# Side-chain replacements in a minibinder against a Planctomycetota thioesterase

The target is a thioesterase (YiiD_Cterm) from Planctomycetota.

Target sequence: MQGTTHPPYEVPADHLSDLQKVLDNEIPMCAQMNMLVAGHTSEGLAMSMPLELNRNHHLTAFAGSLNALCTIAGWGTVYLLLRRLGEEGNTVIRRSSIKYHLPVSDSLVIARCHPVAPAAEQHFAEMYLEKGQAKLDLSIEIAGDPRPSVVFSGSYVVTRQPGCRFGMP

Starting binder sequence: NDFEEEAEEILDIFDQMFNFLYDLYSNSEGEDSKEVKKLLNILSDMYFDFLGAVQEVSPDFFGR

Every structure and outcome described here is a computed prediction, and none rests on a binding measurement.

## 1. Positions 44, 55 and 58

Replacing the binder's serine 44 with phenylalanine, glutamine 55 with glutamate and serine 58 with aspartate gives a large predicted loss against the starting design. In the second helix, Ser44 rests on target Met127, and the new ring extends to His123, Lys131, Gln133 and Ala134 as well. Glu55, however, loses the glutamine's hydrogen bonds to the backbone of target Cys164 and Phe166, possibly because a carboxylate cannot donate them. Loop position 58 makes no lasting contact in either form. The individual effects cannot be separated.

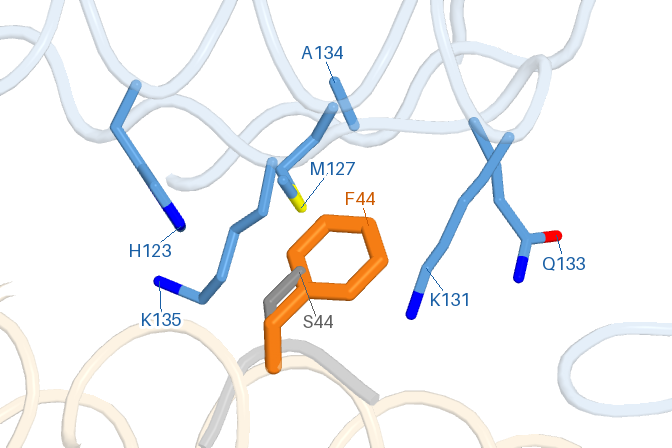
Serine 44 to phenylalanine near target His123, Met127 and Lys131, with the old side chain gray, the new one orange and target residues blue. These views use one predicted model apiece and draw its polar contacts as dashes; only those that persist from model to model count as bonds in the text.

## 2. Positions 15, 37, 41 and 55

Aspartate 15 to glutamate, lysine 37 to methionine, asparagine 41 to proline and glutamine 55 to histidine together bring a large predicted loss, with no reliable bound structure. In the starting design, Asp15 of the first helix forms salt bridges with target Arg94, Arg95 and Lys135. On the second helix, Lys37 pairs with target Glu126 and Asn41 hydrogen-bonds to His123. Methionine removes a charge and proline tends to disrupt helices, so several causes are plausible.

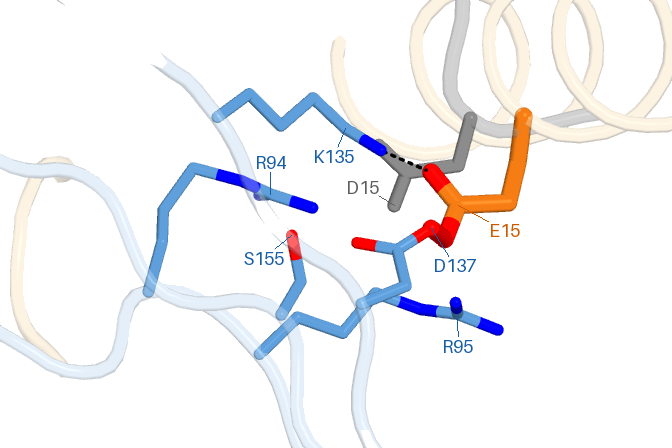
Aspartate 15 to glutamate beside target Arg94, Arg95 and Lys135.

## 3. Position 62

Phenylalanine 62 to leucine yields a predicted gain and becomes the best design so far. In the binder's terminal loop, Phe62 lies against target Val92, Arg94, Val157 and Phe166. Leucine keeps all of these but Val157. A smaller, flexible hydrophobic side chain may settle more easily here, although the contacts alone do not explain the gain.

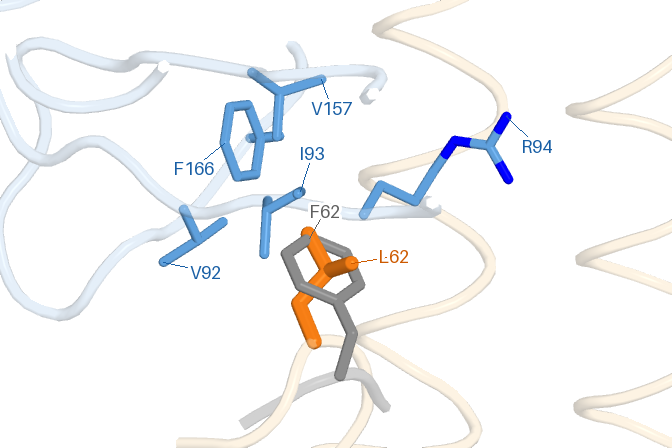
Phenylalanine 62 to leucine among target Val92, Arg94, Val157 and Phe166.

## 4. Positions 8, 51 and 55

A large predicted loss follows from glutamate 8 to glutamine, leucine 51 to isoleucine and glutamine 55 to tryptophan. On the first helix, position 8 exchanges its salt bridge with target Arg94 for hydrogen bonds and packing. Leu51 sits against target Phe166, whereas isoleucine only grazes Val157. Trp55 makes no stable contact, giving up the hydrogen bonds to the target's 164–166 loop. A looser hold on that loop is a plausible cause.

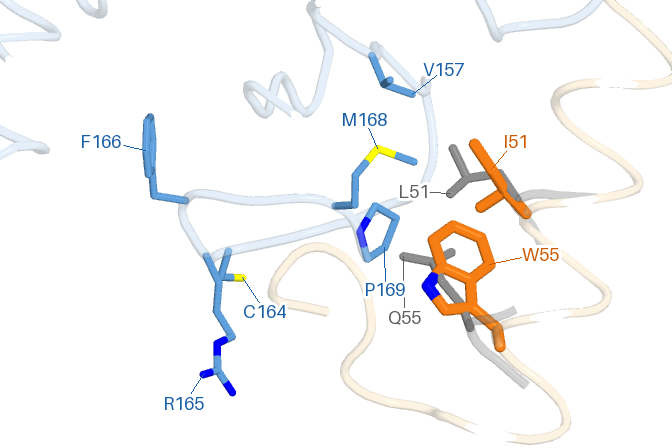
Glutamine 55 to tryptophan and leucine 51 to isoleucine near target Val157, Cys164, Arg165 and Phe166.

## 5. Position 40

Leucine 40 to phenylalanine alone produces a large predicted loss. Both side chains meet target His123 from the second helix, so the ring finds no new partner. Binder Ser44 gains a hydrogen bond to His123, but Asn41 loses its own, and Tyr22 leaves target Ala119. The extra bulk may disturb how the binder sits against this target helix.

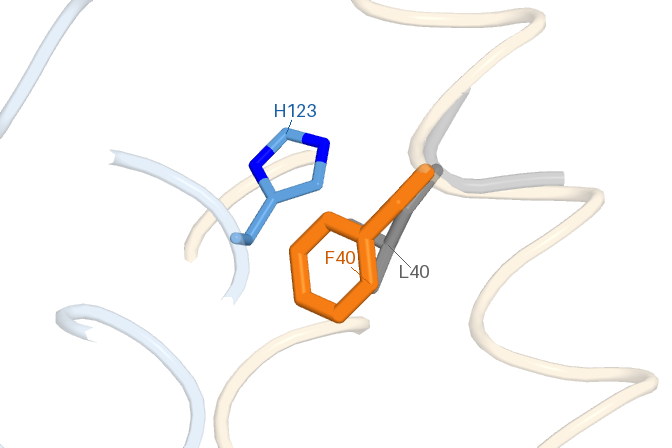
Leucine 40 to phenylalanine beside target His123.

## 6. Positions 19, 22 and 41

Asparagine 19 to lysine, tyrosine 22 to leucine and asparagine 41 to arginine give a predicted gain, and all are carried forward. Lys19 drops a hydrogen bond to target Asp137. Tyr22 covers target Ala119, Ala120 and His123, hydrogen-bonding to the last, while leucine keeps only Ala120. Arg41 trades contacts with His123 and Met127 for a salt bridge to target Glu130, and binder Tyr25 now hydrogen-bonds to target Gln122. A long cationic side chain suits the target helix's glutamates, but its contribution is not isolated.

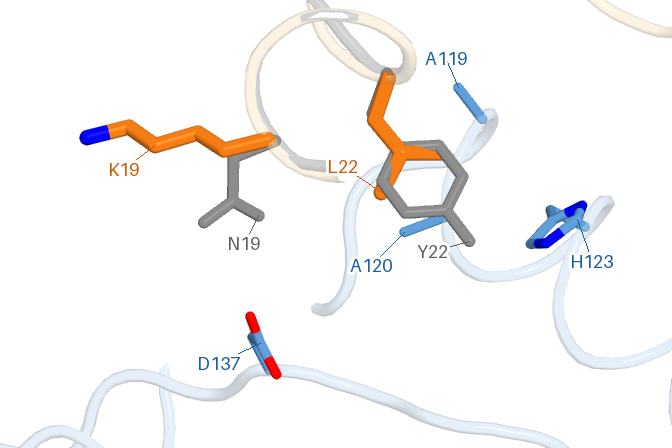
Tyrosine 22 to leucine and asparagine 19 to lysine near target Ala119, Ala120, His123 and Asp137.

## 7. Position 64

With arginine 64 to glutamine, the prediction is essentially unchanged, and the replacement is not kept. At the binder's C-terminus, Arg64 only brushes target Val92. Glutamine hydrogen-bonds to the backbone of target Gly163 and lies against Arg165. These new contacts may count for little because a chain end tends to be mobile.

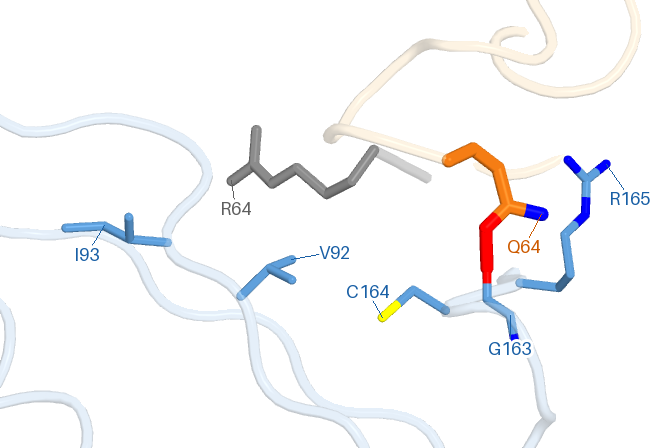
Arginine 64 to glutamine near target Val92, Gly163 and Arg165.

## 8. Position 64

Arginine 64 to glutamate also makes little predicted difference, so arginine stays. Glu64 touches target Gly163 without forming a salt bridge. Target Arg165 gains a hydrogen bond with the backbone of binder Pro59 but loses its salt bridge to binder Glu56. With positive, neutral and negative residues faring alike, charge appears unimportant at position 64.

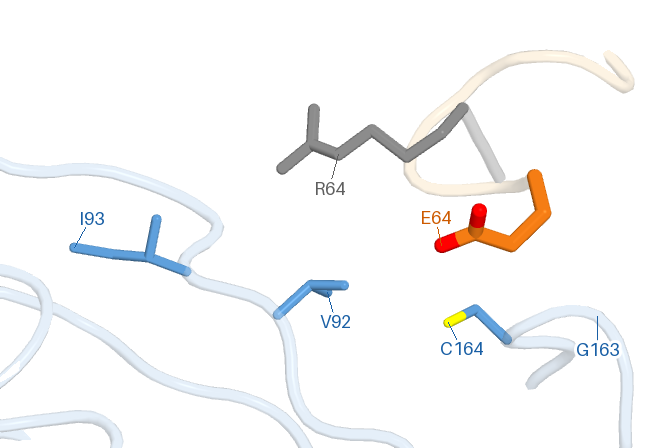
Arginine 64 to glutamate near target Val92 and Gly163.

## 9. Positions 11, 12, 41 and 51

Leucine 11 to glutamate, aspartate 12 to serine, arginine 41 to lysine and leucine 51 to phenylalanine cause a large predicted loss. Lys41 preserves the pairing with target Glu130, but the surroundings of target Arg94 are rearranged. Glu11 forms a salt bridge to it where leucine packed, and Phe51 turns to it from Phe166. Ser12 gives up the salt bridges to Arg94 and Arg95, while binder Glu8, Asp15 and Tyr47 all lose their polar links to Arg94. The new salt bridge probably cannot make up for the dismantled network.

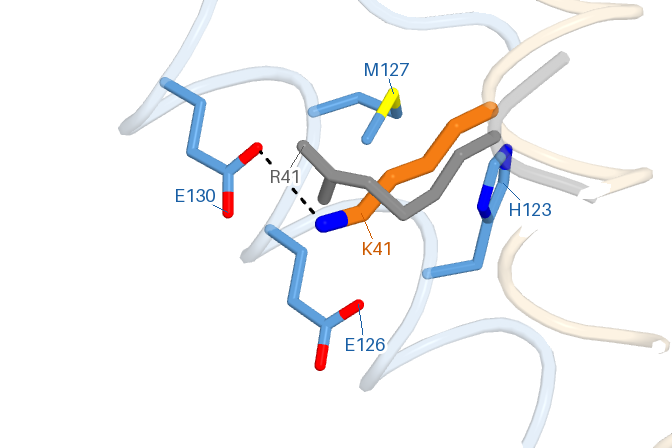
Arginine 41 to lysine beside target His123, Glu126, Met127 and Glu130.

## 10. Position 40

Leucine 40 to tyrosine results in a predicted loss. In the best design so far, Leu40 scarcely reaches target His123, and tyrosine packs against it. Binder Leu22, Lys37 and Arg41 add contacts along the same target helix, while Tyr25 stops packing against target Gln122. The contacts do not account for the loss, but both aromatic residues tried here fare worse than leucine, suggesting limited room for a ring.

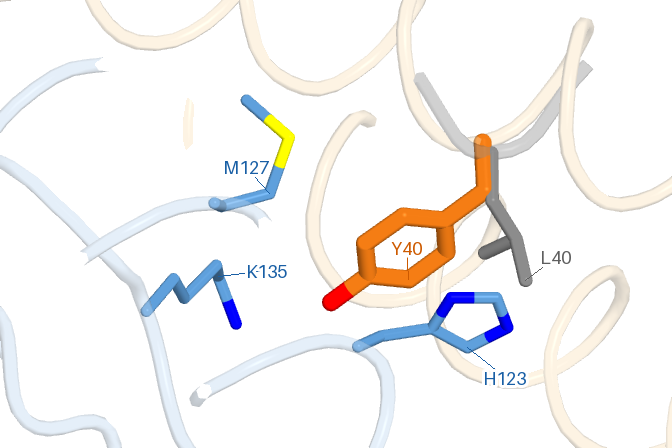
Leucine 40 to tyrosine near target His123, Met127 and Lys135.

## 11. Positions 22, 27 and 39

Leucine 22 to phenylalanine, asparagine 27 to lysine and leucine 39 to methionine leave the prediction about level and are not adopted. Phe22 extends the contact with target Ala120 to Ala119 and His123, and binder Arg41 adds a salt bridge to target Glu126. However, binder Tyr25 lets go of target Gln122, which may offset these additions. Positions 27 and 39 have no persistent target contact before or after.

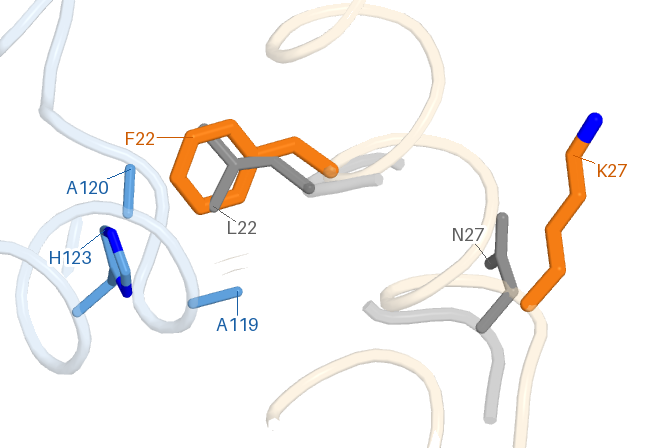
Leucine 22 to phenylalanine and asparagine 27 to lysine, with target Ala119, Ala120 and His123.

## 12. Positions 8, 22 and 49

No clear predicted change comes from glutamate 8 to serine, leucine 22 to phenylalanine and aspartate 49 to glycine, and the best design so far stands. Phe22 again spans target Ala119, Ala120 and His123 as binder Tyr25 leaves Gln122. Gly49 loses only a marginal contact with target Gly167. Ser8 gives up the salt bridge to target Arg94, suggesting that this particular pairing is dispensable.

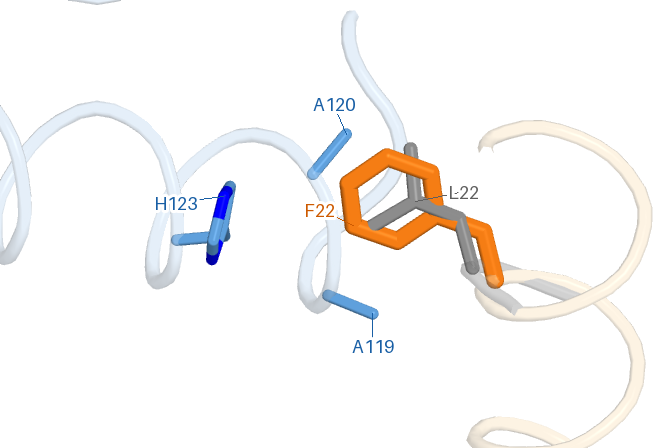
Leucine 22 to phenylalanine against target Ala119, Ala120 and His123.

## 13. Positions 22, 25, 37 and 55

The combination of leucine 22 to phenylalanine, tyrosine 25 to leucine, lysine 37 to arginine and glutamine 55 to isoleucine is predicted to be neutral and is not retained. Phe22 adds target His123, and Leu25 keeps Ala119 while releasing Gln122. Arg37 hydrogen-bonds to Gln122 instead of pairing with Glu126, which binder Arg41 takes up. Ile55 loses the hydrogen bonds to the target loop but packs against Phe166. Hydrophobic contact may therefore substitute for those bonds, at least in this combination.

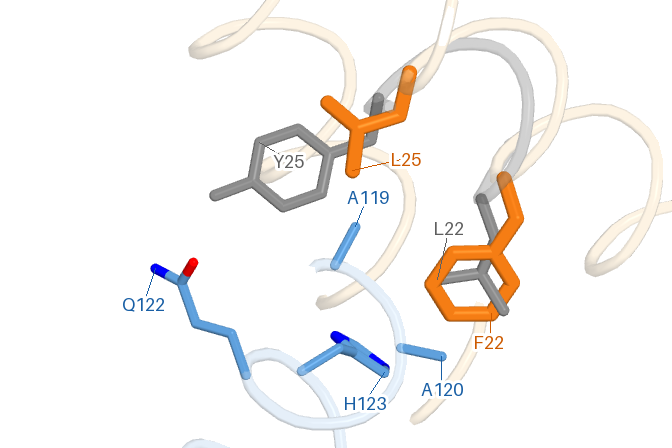
Leucine 22 to phenylalanine and tyrosine 25 to leucine near target Ala119, Ala120, Gln122 and His123.

## 14. Positions 15, 18, 44 and 55

Aspartate 15 to lysine, phenylalanine 18 to serine, serine 44 to valine and glutamine 55 to tryptophan lead to a large predicted loss, and the binder cannot be placed with confidence. Lys15 would put a positive charge against target Arg94, Arg95 and Lys135, making repulsion a likely contributor. Ser18 removes a ring that rests on Lys135, Val44 adds bulk beside target Met127, and Trp55 replaces the glutamine that holds the target loop.

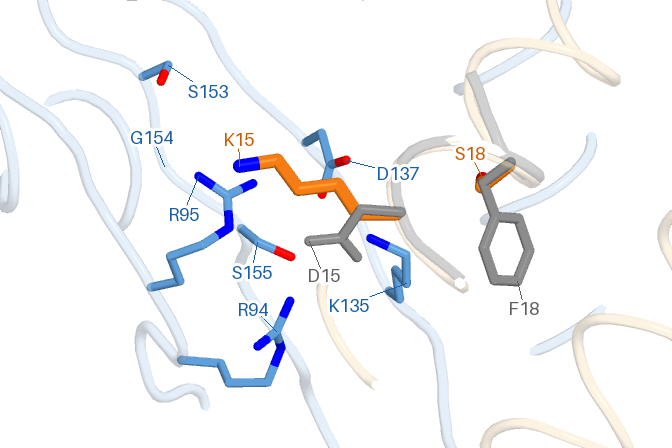
Aspartate 15 to lysine and phenylalanine 18 to serine, laid onto the earlier design's pose near target Arg94, Arg95, Lys135 and Asp137.

## 15. Position 62

On its own, leucine 62 to arginine brings a large predicted loss and leaves no dependable binding arrangement. Leu62 lies against target Arg94, close to the hydrophobic Val92. Arginine would bring a like charge to Arg94 and remove a nonpolar partner from this patch, either of which could explain the result.

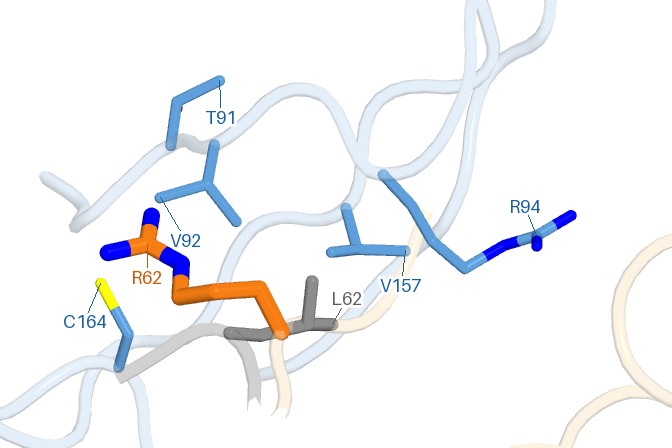
Leucine 62 to arginine, laid onto the earlier design's pose near target Val92, Arg94 and Val157.

## 16. Positions 44, 48 and 62

Serine 44 to asparagine, phenylalanine 48 to asparagine and leucine 62 to tyrosine incur a large predicted loss, again without a trustworthy complex. From the second helix, Phe48 covers target Gln133, Ala134, Lys135, Val157 and Phe166, a surface that a small polar amide is unlikely to fill. The larger side chains at 44, beside target Met127, and at 62, beside Arg94, may also contribute.

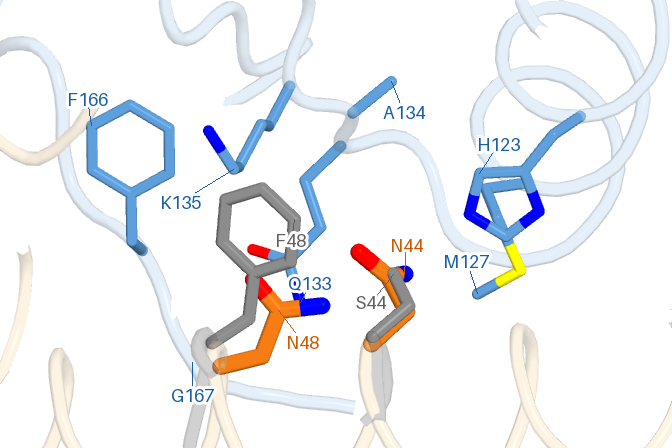
Phenylalanine 48 to asparagine and serine 44 to asparagine, laid onto the earlier design's pose near target Met127, Gln133, Lys135 and Phe166.

## 17. Positions 8, 18, 22 and 25

Glutamate 8 to alanine, phenylalanine 18 to glutamate, leucine 22 to phenylalanine and tyrosine 25 to leucine produce a predicted gain, making this the best design so far. Ala8 exchanges the salt bridge to target Arg94 for a backbone hydrogen bond. Glu18 keeps the packing against target Lys135 and adds a salt bridge to it, despite the like charge of nearby Asp137. Phe22 covers target Ala119, Ala120 and His123, while Leu25 largely withdraws from the target. Binder Asp15 gains a hydrogen bond to target Ser155, and Arg41 takes over Glu126 from Lys37.

Phe22 and Leu25 also occur in the neutral design 13, which hints at a role for position 8 or 18, though neither is tested alone.

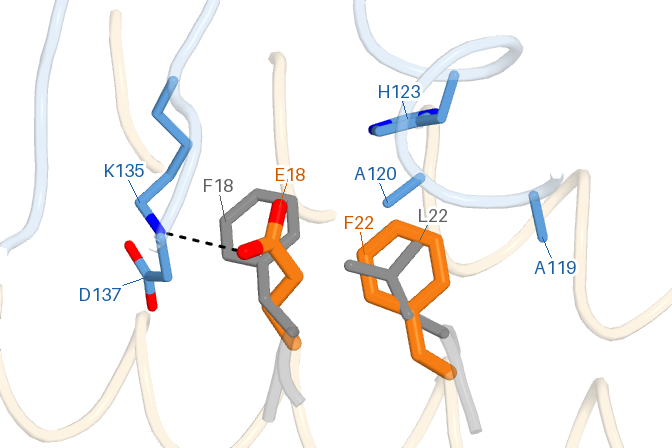
Leucine 22 to phenylalanine and phenylalanine 18 to glutamate near target Ala119, Ala120, His123, Lys135 and Asp137.

## 18. Positions 15, 44 and 51

Aspartate 15 to glutamate, serine 44 to aspartate and leucine 51 to valine amount to a large predicted loss. Glu15 keeps the salt bridges to target Arg94 and Arg95 but only packs against Lys135. Asp44 adds contacts with target His123 and Lys135, yet places a charge against Met127, where partial burial could be costly. Val51 still reaches target Phe166. Binder Phe22, Arg41 and Leu62 lose contact with target Ala119, Met127 and Val92, respectively, suggesting a poorer fit across the interface.

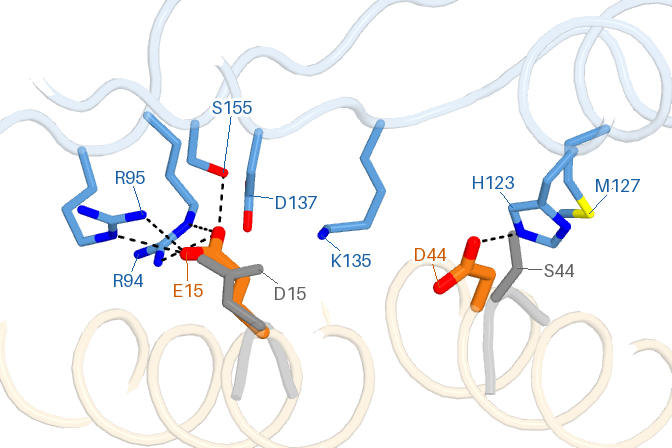
Aspartate 15 to glutamate and serine 44 to aspartate near target Arg94, Arg95, His123, Met127 and Lys135.

## 19. Positions 22, 48 and 52

For phenylalanine 22 to glutamine, phenylalanine 48 to threonine and glycine 52 to valine, the result is a large predicted loss with no well-defined binding mode. Gln22 removes the ring over target Ala119, Ala120 and His123, and Thr48 removes the one spanning the target's strands and Phe166. Gly52 lies at the edge of target Phe166 and Gly167, where valine might crowd the loop. Any of these could contribute.

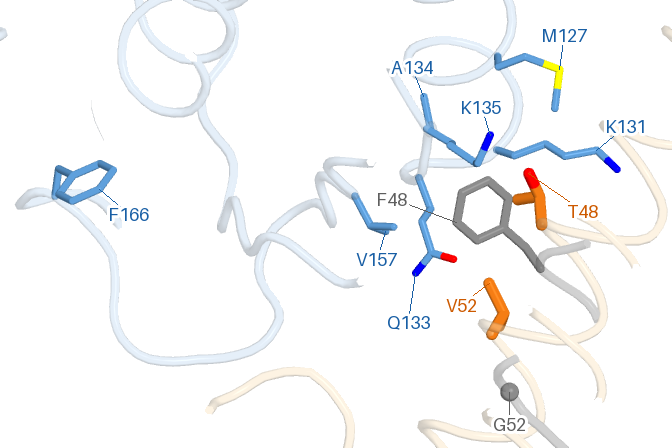
Phenylalanine 48 to threonine and glycine 52 to valine near target Gln133, Lys135, Val157 and Phe166.

## The best design and what the predictions favor

Design 17 is the best overall, with a large predicted gain over the start and a confidently modelled interface. It accumulates the replacements from designs 3, 6 and 17, differing from the start by Ala8, Glu18, Lys19, Phe22, Leu25, Arg41 and Leu62.

Final binder sequence: NDFEEEAAEILDIFDQMEKFLFDLLSNSEGEDSKEVKKLLRILSDMYFDFLGAVQEVSPDFLGR

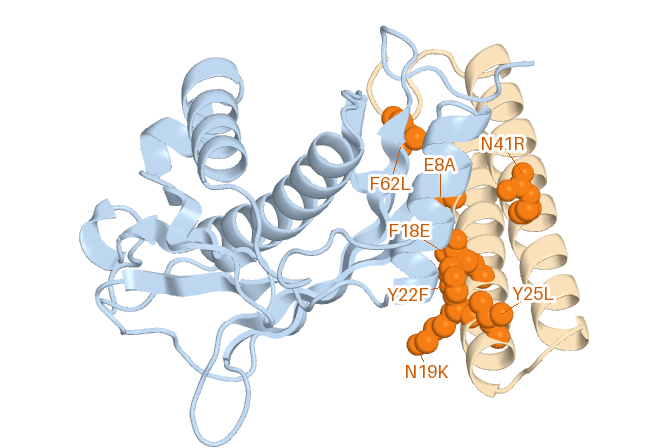
The final complex, with the target pale blue, the binder pale orange and side chains that differ from the start as orange spheres.

The predictions favor acidic side chains facing the target's basic strand residues: binder Asp12 and Asp15 against Arg94 and Arg95, and Asp15 and Glu18 against Lys135. Binder Leu11 and Tyr47 also support Arg94. Beside this network, they favor hydrophobic cover for target Val92, Val157 and Phe166, supplied by Phe48, Leu51 and Leu62. Gln55 hydrogen-bonds to the backbone of the adjoining target loop, although isoleucine is tolerated there in one combination.

Along the target helix, the favored design places binder Phe22 over Ala119, Ala120 and His123, Arg41 between Glu126 and Glu130, a small Ser44 against Met127, and Asp45 opposite Lys131. Positions 8 and 64 appear permissive.

The clearest choices to avoid, each tested alone, are an aromatic ring at binder position 40 and arginine at 62. Designs that replace Asp15, Ser44, Phe48 or Leu51, or put tryptophan at 55, also show large predicted losses, but always with other replacements present, so those cautions are less certain.